How does a small helical protein grip a surface where greasy side chains and exposed backbone sit among long, charged ones? That is the problem posed by this site on a thioesterase from Epsilonproteobacteria. Its strands and loops mix valine, isoleucine, alanine and proline with lysine, arginine and glutamate, and any polar group a binder covers must be repaid for the water it loses.

The target's sequence: MTPYIKTFTVEPSDIDINGHVGNIRYLEWFIQSATEHSESVGLGFETLKAQNRSWIVKEHHIEYKNGAFLGEALSLRTWIESVKVAQSVRRYELLADATGKVICTGYTTWVFVEYPSLRPARIPHEMIELYTLHLSE

The starting design, a 66-residue minibinder: MTDEEIRDGFEEVHYFHGEDDPAVVDATFRKNYFGVDDPDSPEMKQFRAVLKKDFPDYYEEHYANR

The binder meets the site mainly through its first two helices. Each step mutates the template, meaning the best design so far, and is judged against it. All structures and binding outcomes here come from computation, and none has been measured.

## Step 1: Positions 12 and 33

What happens with proline in place of Glu12 and glutamate in place of Tyr33? Predicted binding is far weaker. In the template, Glu12 on the first helix hydrogen-bonds to the target's backbone at Val85, Ala86 and Gln87, while Tyr33 on the second lies against the target's Val85, Ala86, Pro120, Ala121 and Arg122. The variant cannot be placed reliably. Proline may disrupt the helix, and glutamate brings charge to a largely nonpolar patch, so either could be responsible.

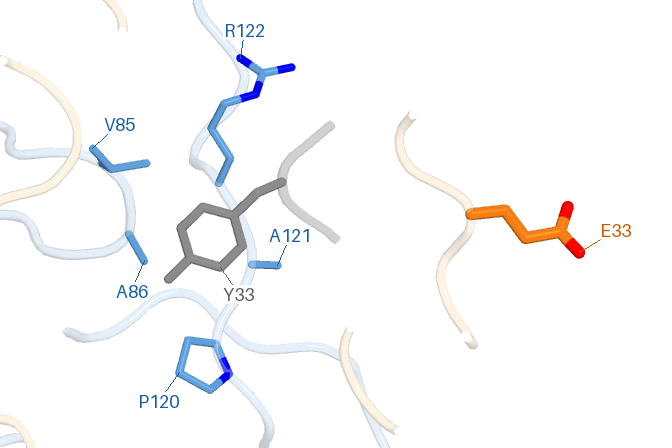
Glutamate in place of Tyr33, laid onto the earlier design's pose, with the old side chain gray, the new one orange and the target's Val85, Ala86 and Pro120 to Arg122 blue. Throughout, dashed lines are the polar contacts of just the one model drawn; the description keeps to bonds found in a majority of the models.

## Step 2: Positions 32 and 33

How about tyrosine in place of Asn32, with leucine in place of Tyr33? The calculation strongly disfavors the pair. The binder's Asn32 normally touches the target's Glu114 and Ala121, hydrogen-bonds to the backbone of Pro120, and pairs its own backbone with that of Arg122. With both neighbors replaced, no dependable binding arrangement emerges, and their effects cannot be separated.

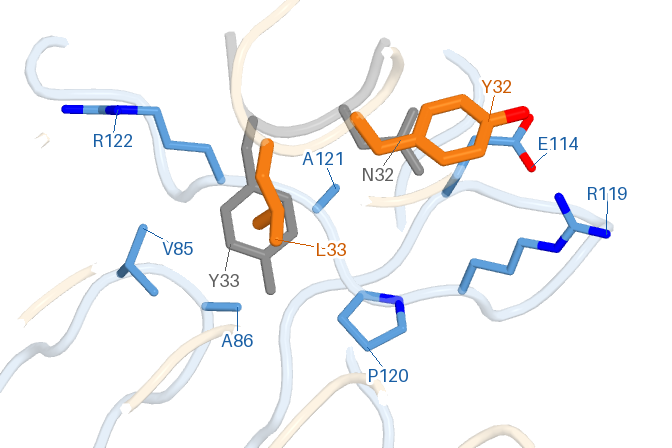
Tyrosine in place of Asn32 and leucine in place of Tyr33, with the target's Val85, Ala86, Glu114 and Arg119 to Arg122.

## Step 3: Position 1

Does isoleucine in place of Met1 make a difference? It does: the variant underperforms in silico. Methionine, in the binder's opening loop, rests against the target's Val85 and Arg122. A shorter, branched side chain may reach them less easily, though the modelled complex is too uncertain to confirm this.

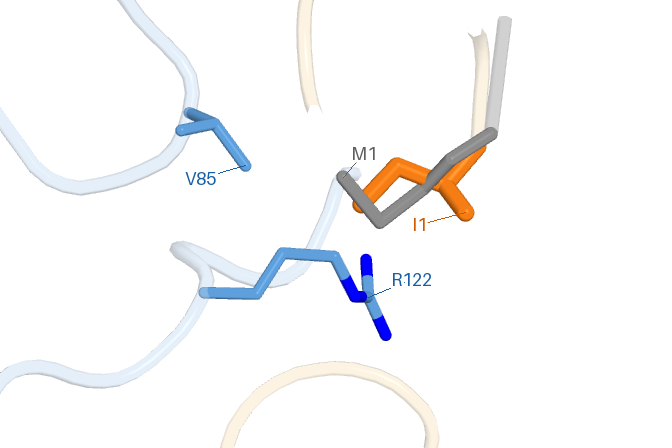
Isoleucine in place of Met1, with the target's Val85 and Arg122.

## Step 4: Position 32

What does tyrosine in place of Asn32 do by itself? It is expected to hurt. The binder's placement becomes uncertain, so the explanation is an inference: a bulky ring probably cannot reproduce the hydrogen bond from asparagine's small amide to the backbone of the target's Pro120.

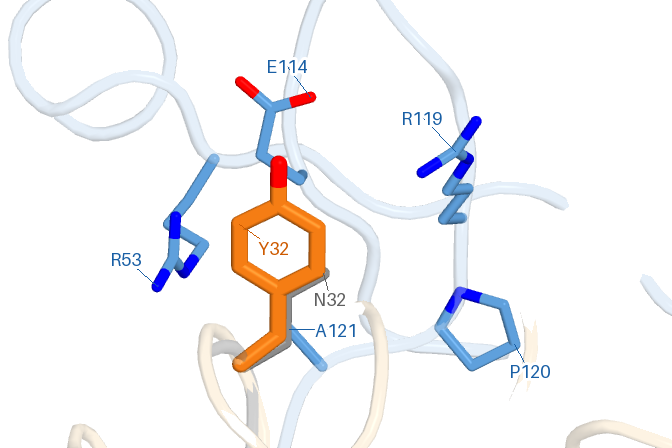
Tyrosine in place of Asn32, with the target's Arg53, Glu114 and Arg119 to Ala121.

## Step 5: Position 32 again

And leucine in place of Asn32? Predicted binding is much weaker, and no convincing docked arrangement appears. Leucine resembles asparagine in size and branching, but its side chain cannot form hydrogen bonds. This suggests that the stretch of target backbone around Pro120 needs a polar partner as well as a matching shape.

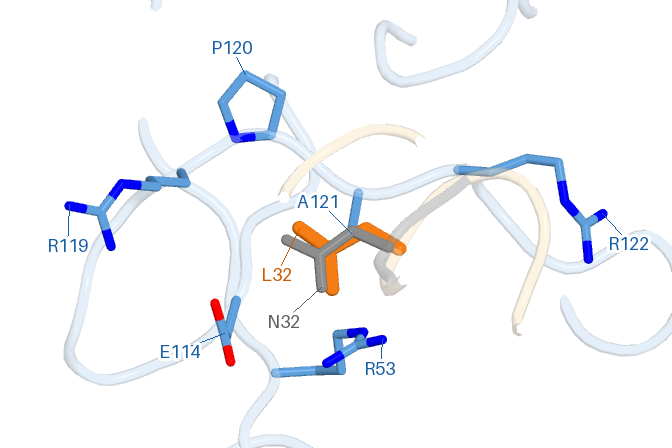
Leucine in place of Asn32, laid onto the earlier design's pose, with the target's Arg53, Glu114 and Arg119 to Arg122.

## Step 6: Position 17

What comes of aspartate in place of His17, on the first helix? Predicted binding is about the same, so the starting design remains the template. Aspartate keeps histidine's contact with the target's Pro120 and adds a salt bridge to Arg119. The attraction may do little more than repay the cost of pulling both charges away from water.

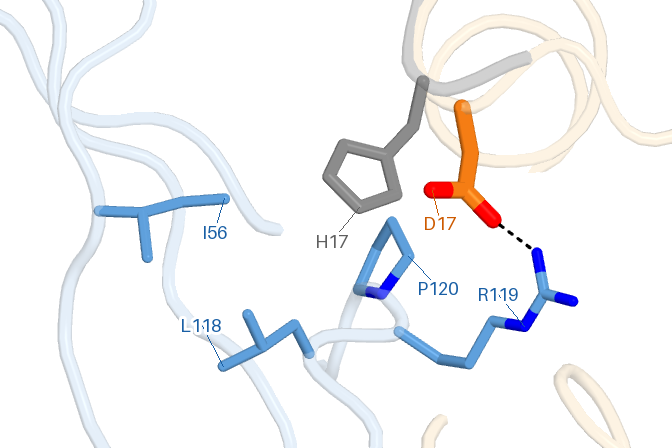
Aspartate in place of His17, with the target's Ile56 and Leu118 to Pro120.

## Step 7: Position 16

How does tryptophan in place of Phe16 fare? It outperforms the template in silico and is carried forward. From the first helix, phenylalanine reaches only the target's Lys58, whereas tryptophan also lies against Ile56, Val111 and Pro120. Covering this nonpolar patch with a larger ring probably explains the gain. It comes despite losses elsewhere: the binder's Met1 and Glu12 no longer rest on the target's Val85, and Glu12 gives up its hydrogen bond to the Gln87 backbone.

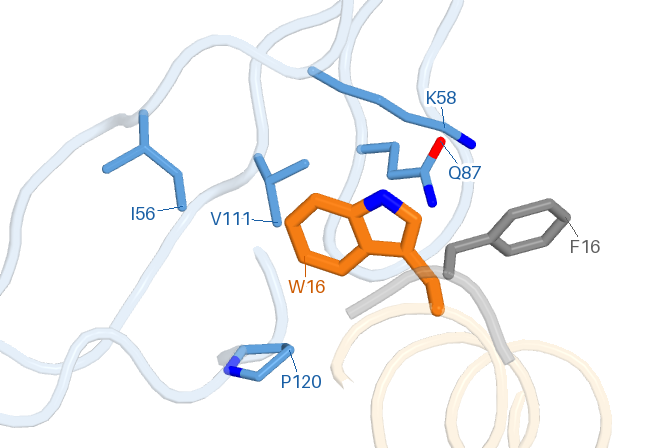
Tryptophan in place of Phe16, with the target's Ile56, Lys58, Gln87, Val111 and Pro120.

## Step 8: Positions 1 and 5

What about valine in place of both Met1 and Glu5? This variant underperforms badly in silico. In the template, Met1 touches the target's Arg122, and Glu5 on the first helix touches Val85. Valine is shorter than either and less suited to a helix, but without a trustworthy model of the complex, neither mutation can be singled out.

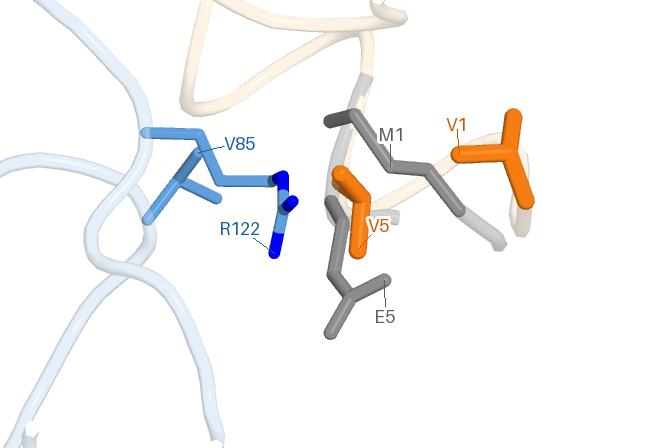
Valine in place of both Met1 and Glu5, with the target's Val85 and Arg122.

## Step 9: Position 32 with Trp16 present

Does tyrosine in place of Asn32 behave differently on this template? No, the calculation again disfavors it. Tyrosine keeps the contacts with the target's Glu114 and Ala121 and the backbone pairing with Arg122, and even reaches Arg119. However, the hydrogen bond to the Pro120 backbone disappears. The binder's Asp8 also leaves the target's Lys84, and Glu19 loses its salt bridge to Arg119. The added contact seems a poor trade.

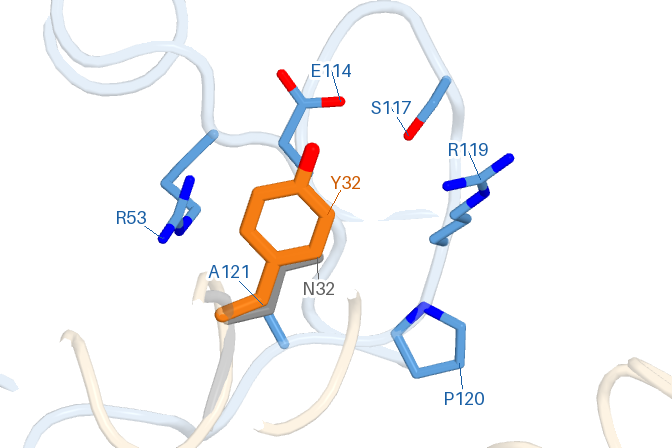
Tyrosine in place of Asn32, with the target's Arg53, Glu114, Ser117 and Arg119 to Ala121.

## Step 10: Leucine at position 32

How does the same template take leucine in place of Asn32? Predicted binding is far weaker, and the binder finds no well-defined position. Seeing this on both templates supports the idea that asparagine's hydrogen bond to the target's Pro120 backbone matters.

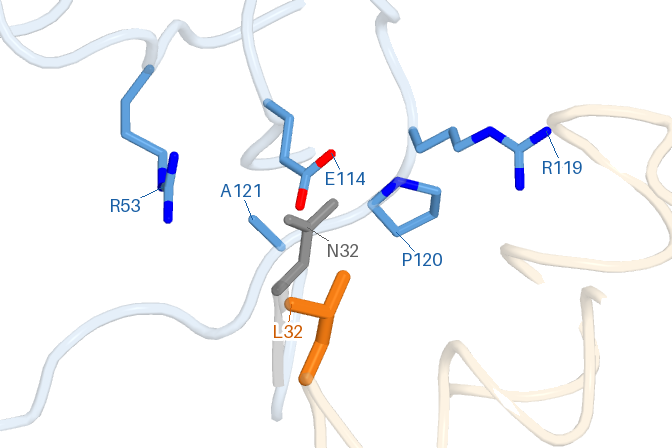
Leucine in place of Asn32, with the target's Arg53, Glu114 and Arg119 to Ala121.

## Step 11: Position 12

What follows from aspartate in place of Glu12? Predicted binding is stronger, and Asp12 joins Trp16 in the template. Glutamate touches the target's Ala86 and Gln87 and hydrogen-bonds to the Ala86 backbone. Aspartate, a carbon shorter, instead hydrogen-bonds to Gln87 and sits against both it and Pro120. The binder's Asp8 also gains contact with the target's Val85 and a hydrogen bond to its backbone. Since the charge is unchanged, a better geometric fit is the likely cause.

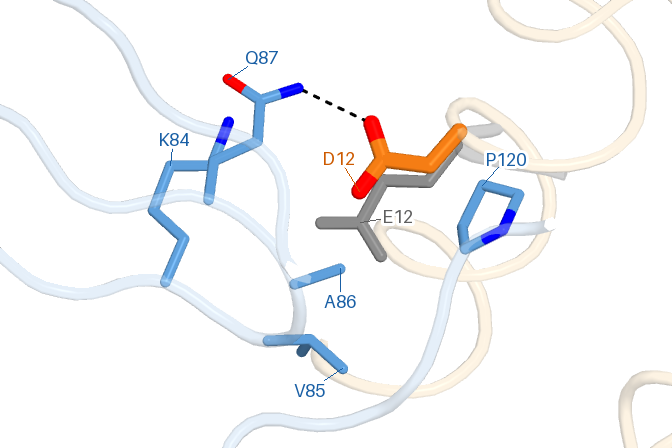
Aspartate in place of Glu12, with the target's Lys84 to Gln87 and Pro120.

## Step 12: Positions 1 and 28

What is the effect of valine in place of Met1 plus isoleucine in place of Thr28? Together they are expected to hurt considerably. On the second helix, isoleucine settles against the target's Arg119, which threonine only grazes, but valine nearly loses methionine's contact with Arg122. The binder's Asp8 also lets go of the target's Val85, and the salt bridge from Glu19 to Arg119 breaks. These losses plausibly outweigh the new contact, whichever mutation causes them.

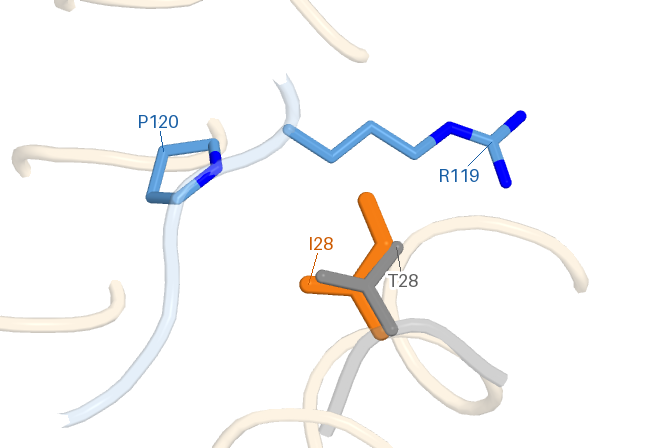
Isoleucine in place of Thr28, with the target's Arg119 and Pro120.

## Step 13: Glutamine at position 16

How does the site respond to glutamine in place of Trp16? The mutation is heavily disfavored by the calculation. Glutamine hydrogen-bonds to the target's Lys58 and Gln87, but tryptophan's packing across Ile56, Lys58, Val111 and Pro120 is gone, and the binder's Asp12 fits less closely against Gln87. Hydrogen bonds to nearby polar groups apparently cannot replace covering the nonpolar patch.

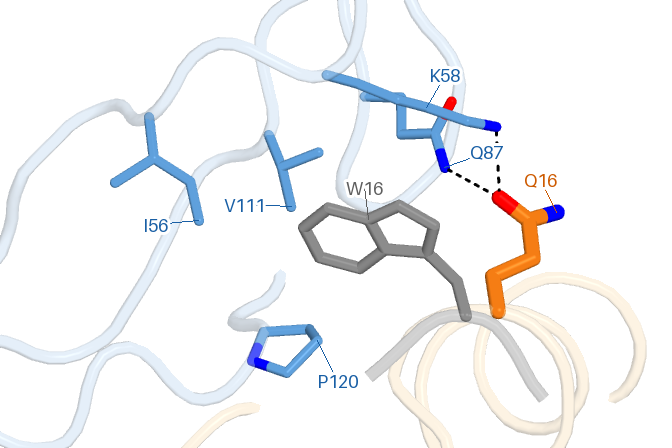
Glutamine in place of Trp16, with the target's Ile56, Lys58, Gln87, Val111 and Pro120.

## Step 14: Glutamate at position 17

What does glutamate in place of His17 bring? Predicted binding is weaker. In this template, histidine touches the target's Arg119 and Pro120. Glutamate keeps only Pro120 and forms no salt bridge like the one aspartate makes in step 6, although the binder's Thr28 moves against Arg119. An acid left without a partner may account for the decline.

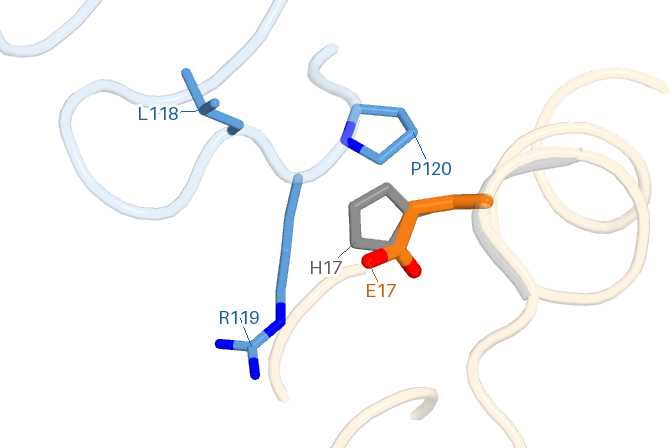
Glutamate in place of His17, with the target's Leu118, Arg119 and Pro120.

## Step 15: Positions 8 and 32

How do asparagine in place of Asp8 and phenylalanine in place of Asn32 fare together? They underperform by a wide margin in silico. On the first helix, Asp8 has a salt bridge to the target's Lys84 and a hydrogen bond to the Val85 backbone, whereas neutral asparagine merely brushes Val85. Phenylalanine retains most contacts at position 32 but lacks the hydrogen bond to the target's Pro120. The binder's Glu19 also loses its bridge to Arg119. Either mutation could contribute.

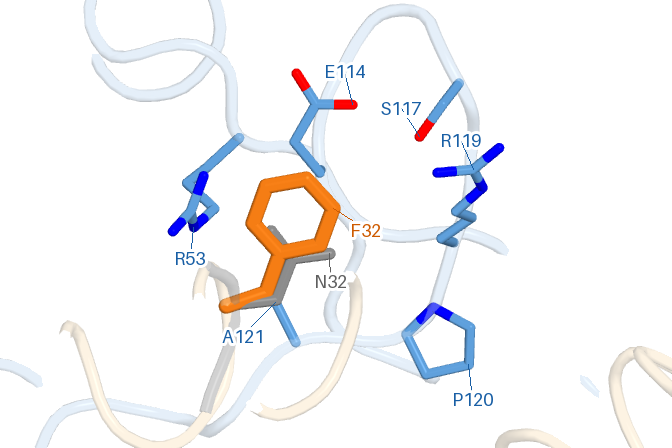
Phenylalanine in place of Asn32, with the target's Arg53, Glu114, Ser117 and Arg119 to Ala121.

## Step 16: Aspartate at position 16

What about aspartate in place of Trp16, beside the target's Lys58? It is expected to hurt. Aspartate forms a salt bridge with Lys58 and a hydrogen bond with Gln87, but abandons the nonpolar patch. Elsewhere, the binder's Tyr33 gains contact with the target's Ala86, while Asp12 loses Pro120 and His17 loses Arg119. Charge pairing may explain why the setback is smaller than with glutamine.

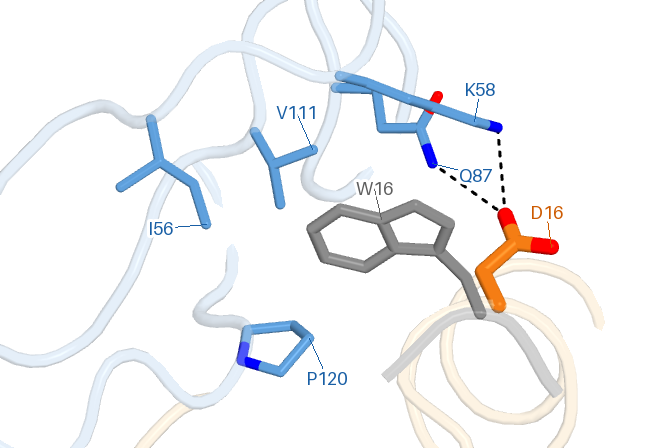
Aspartate in place of Trp16, with the target's Ile56, Lys58, Gln87, Val111 and Pro120.

## Step 17: Position 33

What happens when phenylalanine in place of Tyr33 removes the ring's hydroxyl? The calculation favors the mutation, and it enters the template. The ring stays against the target's Val85, Pro120, Ala121 and Arg122 and adds Ala86, though this residue's backbone hydrogen bond to Arg122 drops out. A less polar ring may suit these surroundings better.

Other shifts complicate that reading. The binder's His17 gains a hydrogen bond to the backbone of the target's Leu118, and Thr28 meets Arg119, while Asp8 loses its hold on Lys84 and Val85.

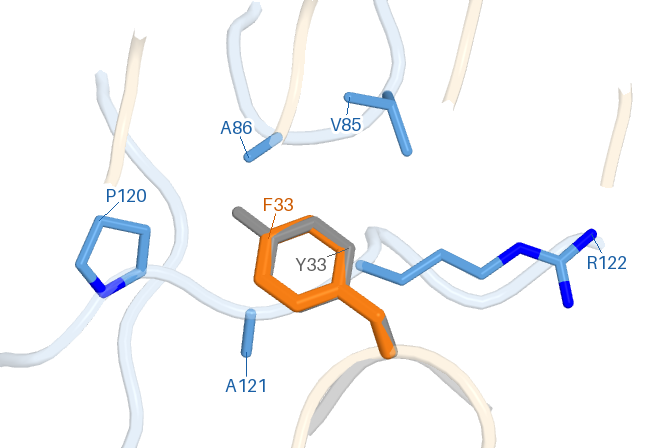
Phenylalanine in place of Tyr33, with the target's Val85, Ala86 and Pro120 to Arg122.

## Step 18: Positions 8 and 17

What comes of glutamate in place of Asp8, with alanine in place of His17? The pair is expected to help, and both are kept. The longer acid rests against the target's Lys84, which aspartate only skims in the template. Alanine retains contact with the target's Pro120 but gives up Leu118 and Arg119, including the backbone hydrogen bond. The binder's Asp12 and Thr28 also lose packing against Gln87 and Arg119, respectively.

The contacts alone do not explain the gain. Both new residues favor helices more than those they replace, which might steady the first helix, but neither can be credited individually.

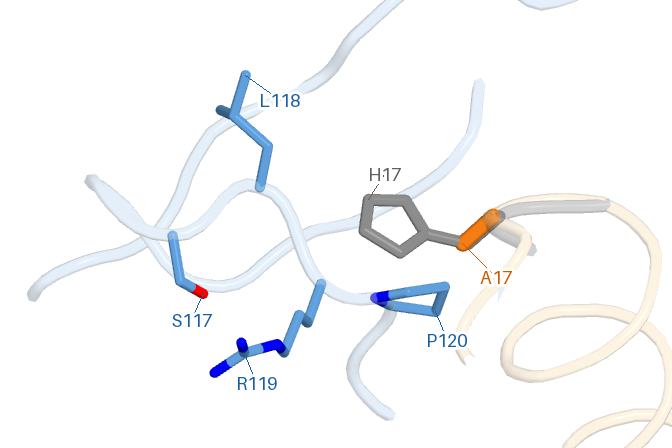
Alanine in place of His17, with the target's Ser117 to Pro120.

## What this target wants

The best design comes from step 18, and its predicted binding is far stronger than that of the start, with a confidently modelled interface. It carries glutamate in place of Asp8, aspartate in place of Glu12, tryptophan in place of Phe16, alanine in place of His17 and phenylalanine in place of Tyr33.

Its sequence: MTDEEIREGFEDVHYWAGEDDPAVVDATFRKNFFGVDDPDSPEMKQFRAVLKKDFPDYYEEHYANR

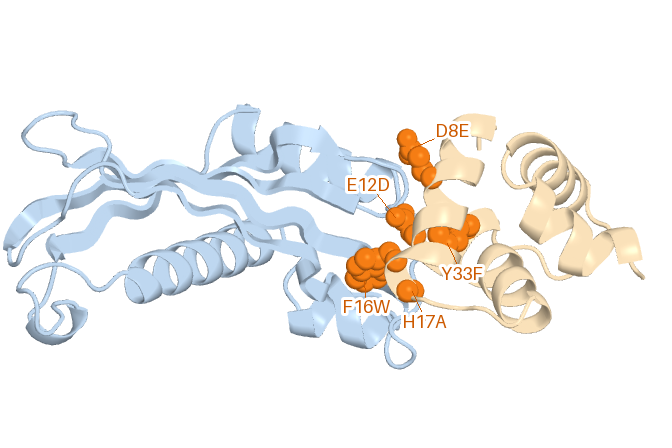
The whole final complex, with the target pale blue, the binder pale orange and the side chains that differ from the start as orange spheres.

The predictions favor an aromatic anchor on each contacting helix: tryptophan at binder position 16, across the target's Ile56, Lys58, Val111 and Pro120, and phenylalanine at 33, between the loops bearing Val85 and Pro120. Beside these they favor short polar side chains, with Asp12 hydrogen-bonding to the target's Gln87 and Asn32 to the backbone of Pro120. The binder's small, nonpolar Val13 and Ala17 close in around that same proline.

Around this core, the preferred design complements the target's charges. Its Glu8 lies against Lys84, while its Glu19 and Lys31 form salt bridges with Arg119 and Glu114, respectively. It also keeps the long side chains of Met1 and Glu5 against the target's Arg122 and Val85.

The calculations disfavor small polar residues at 16, leucine or aromatic rings at 32, glutamate at 17 and branched replacements for Met1. Proline at 12 and glutamate or leucine at 33 are suspect too, though seen only in paired mutations. Above all, the predictions favor keeping the nonpolar patch covered and the target's backbone hydrogen-bonded over trading either for a new salt bridge or extra bulk.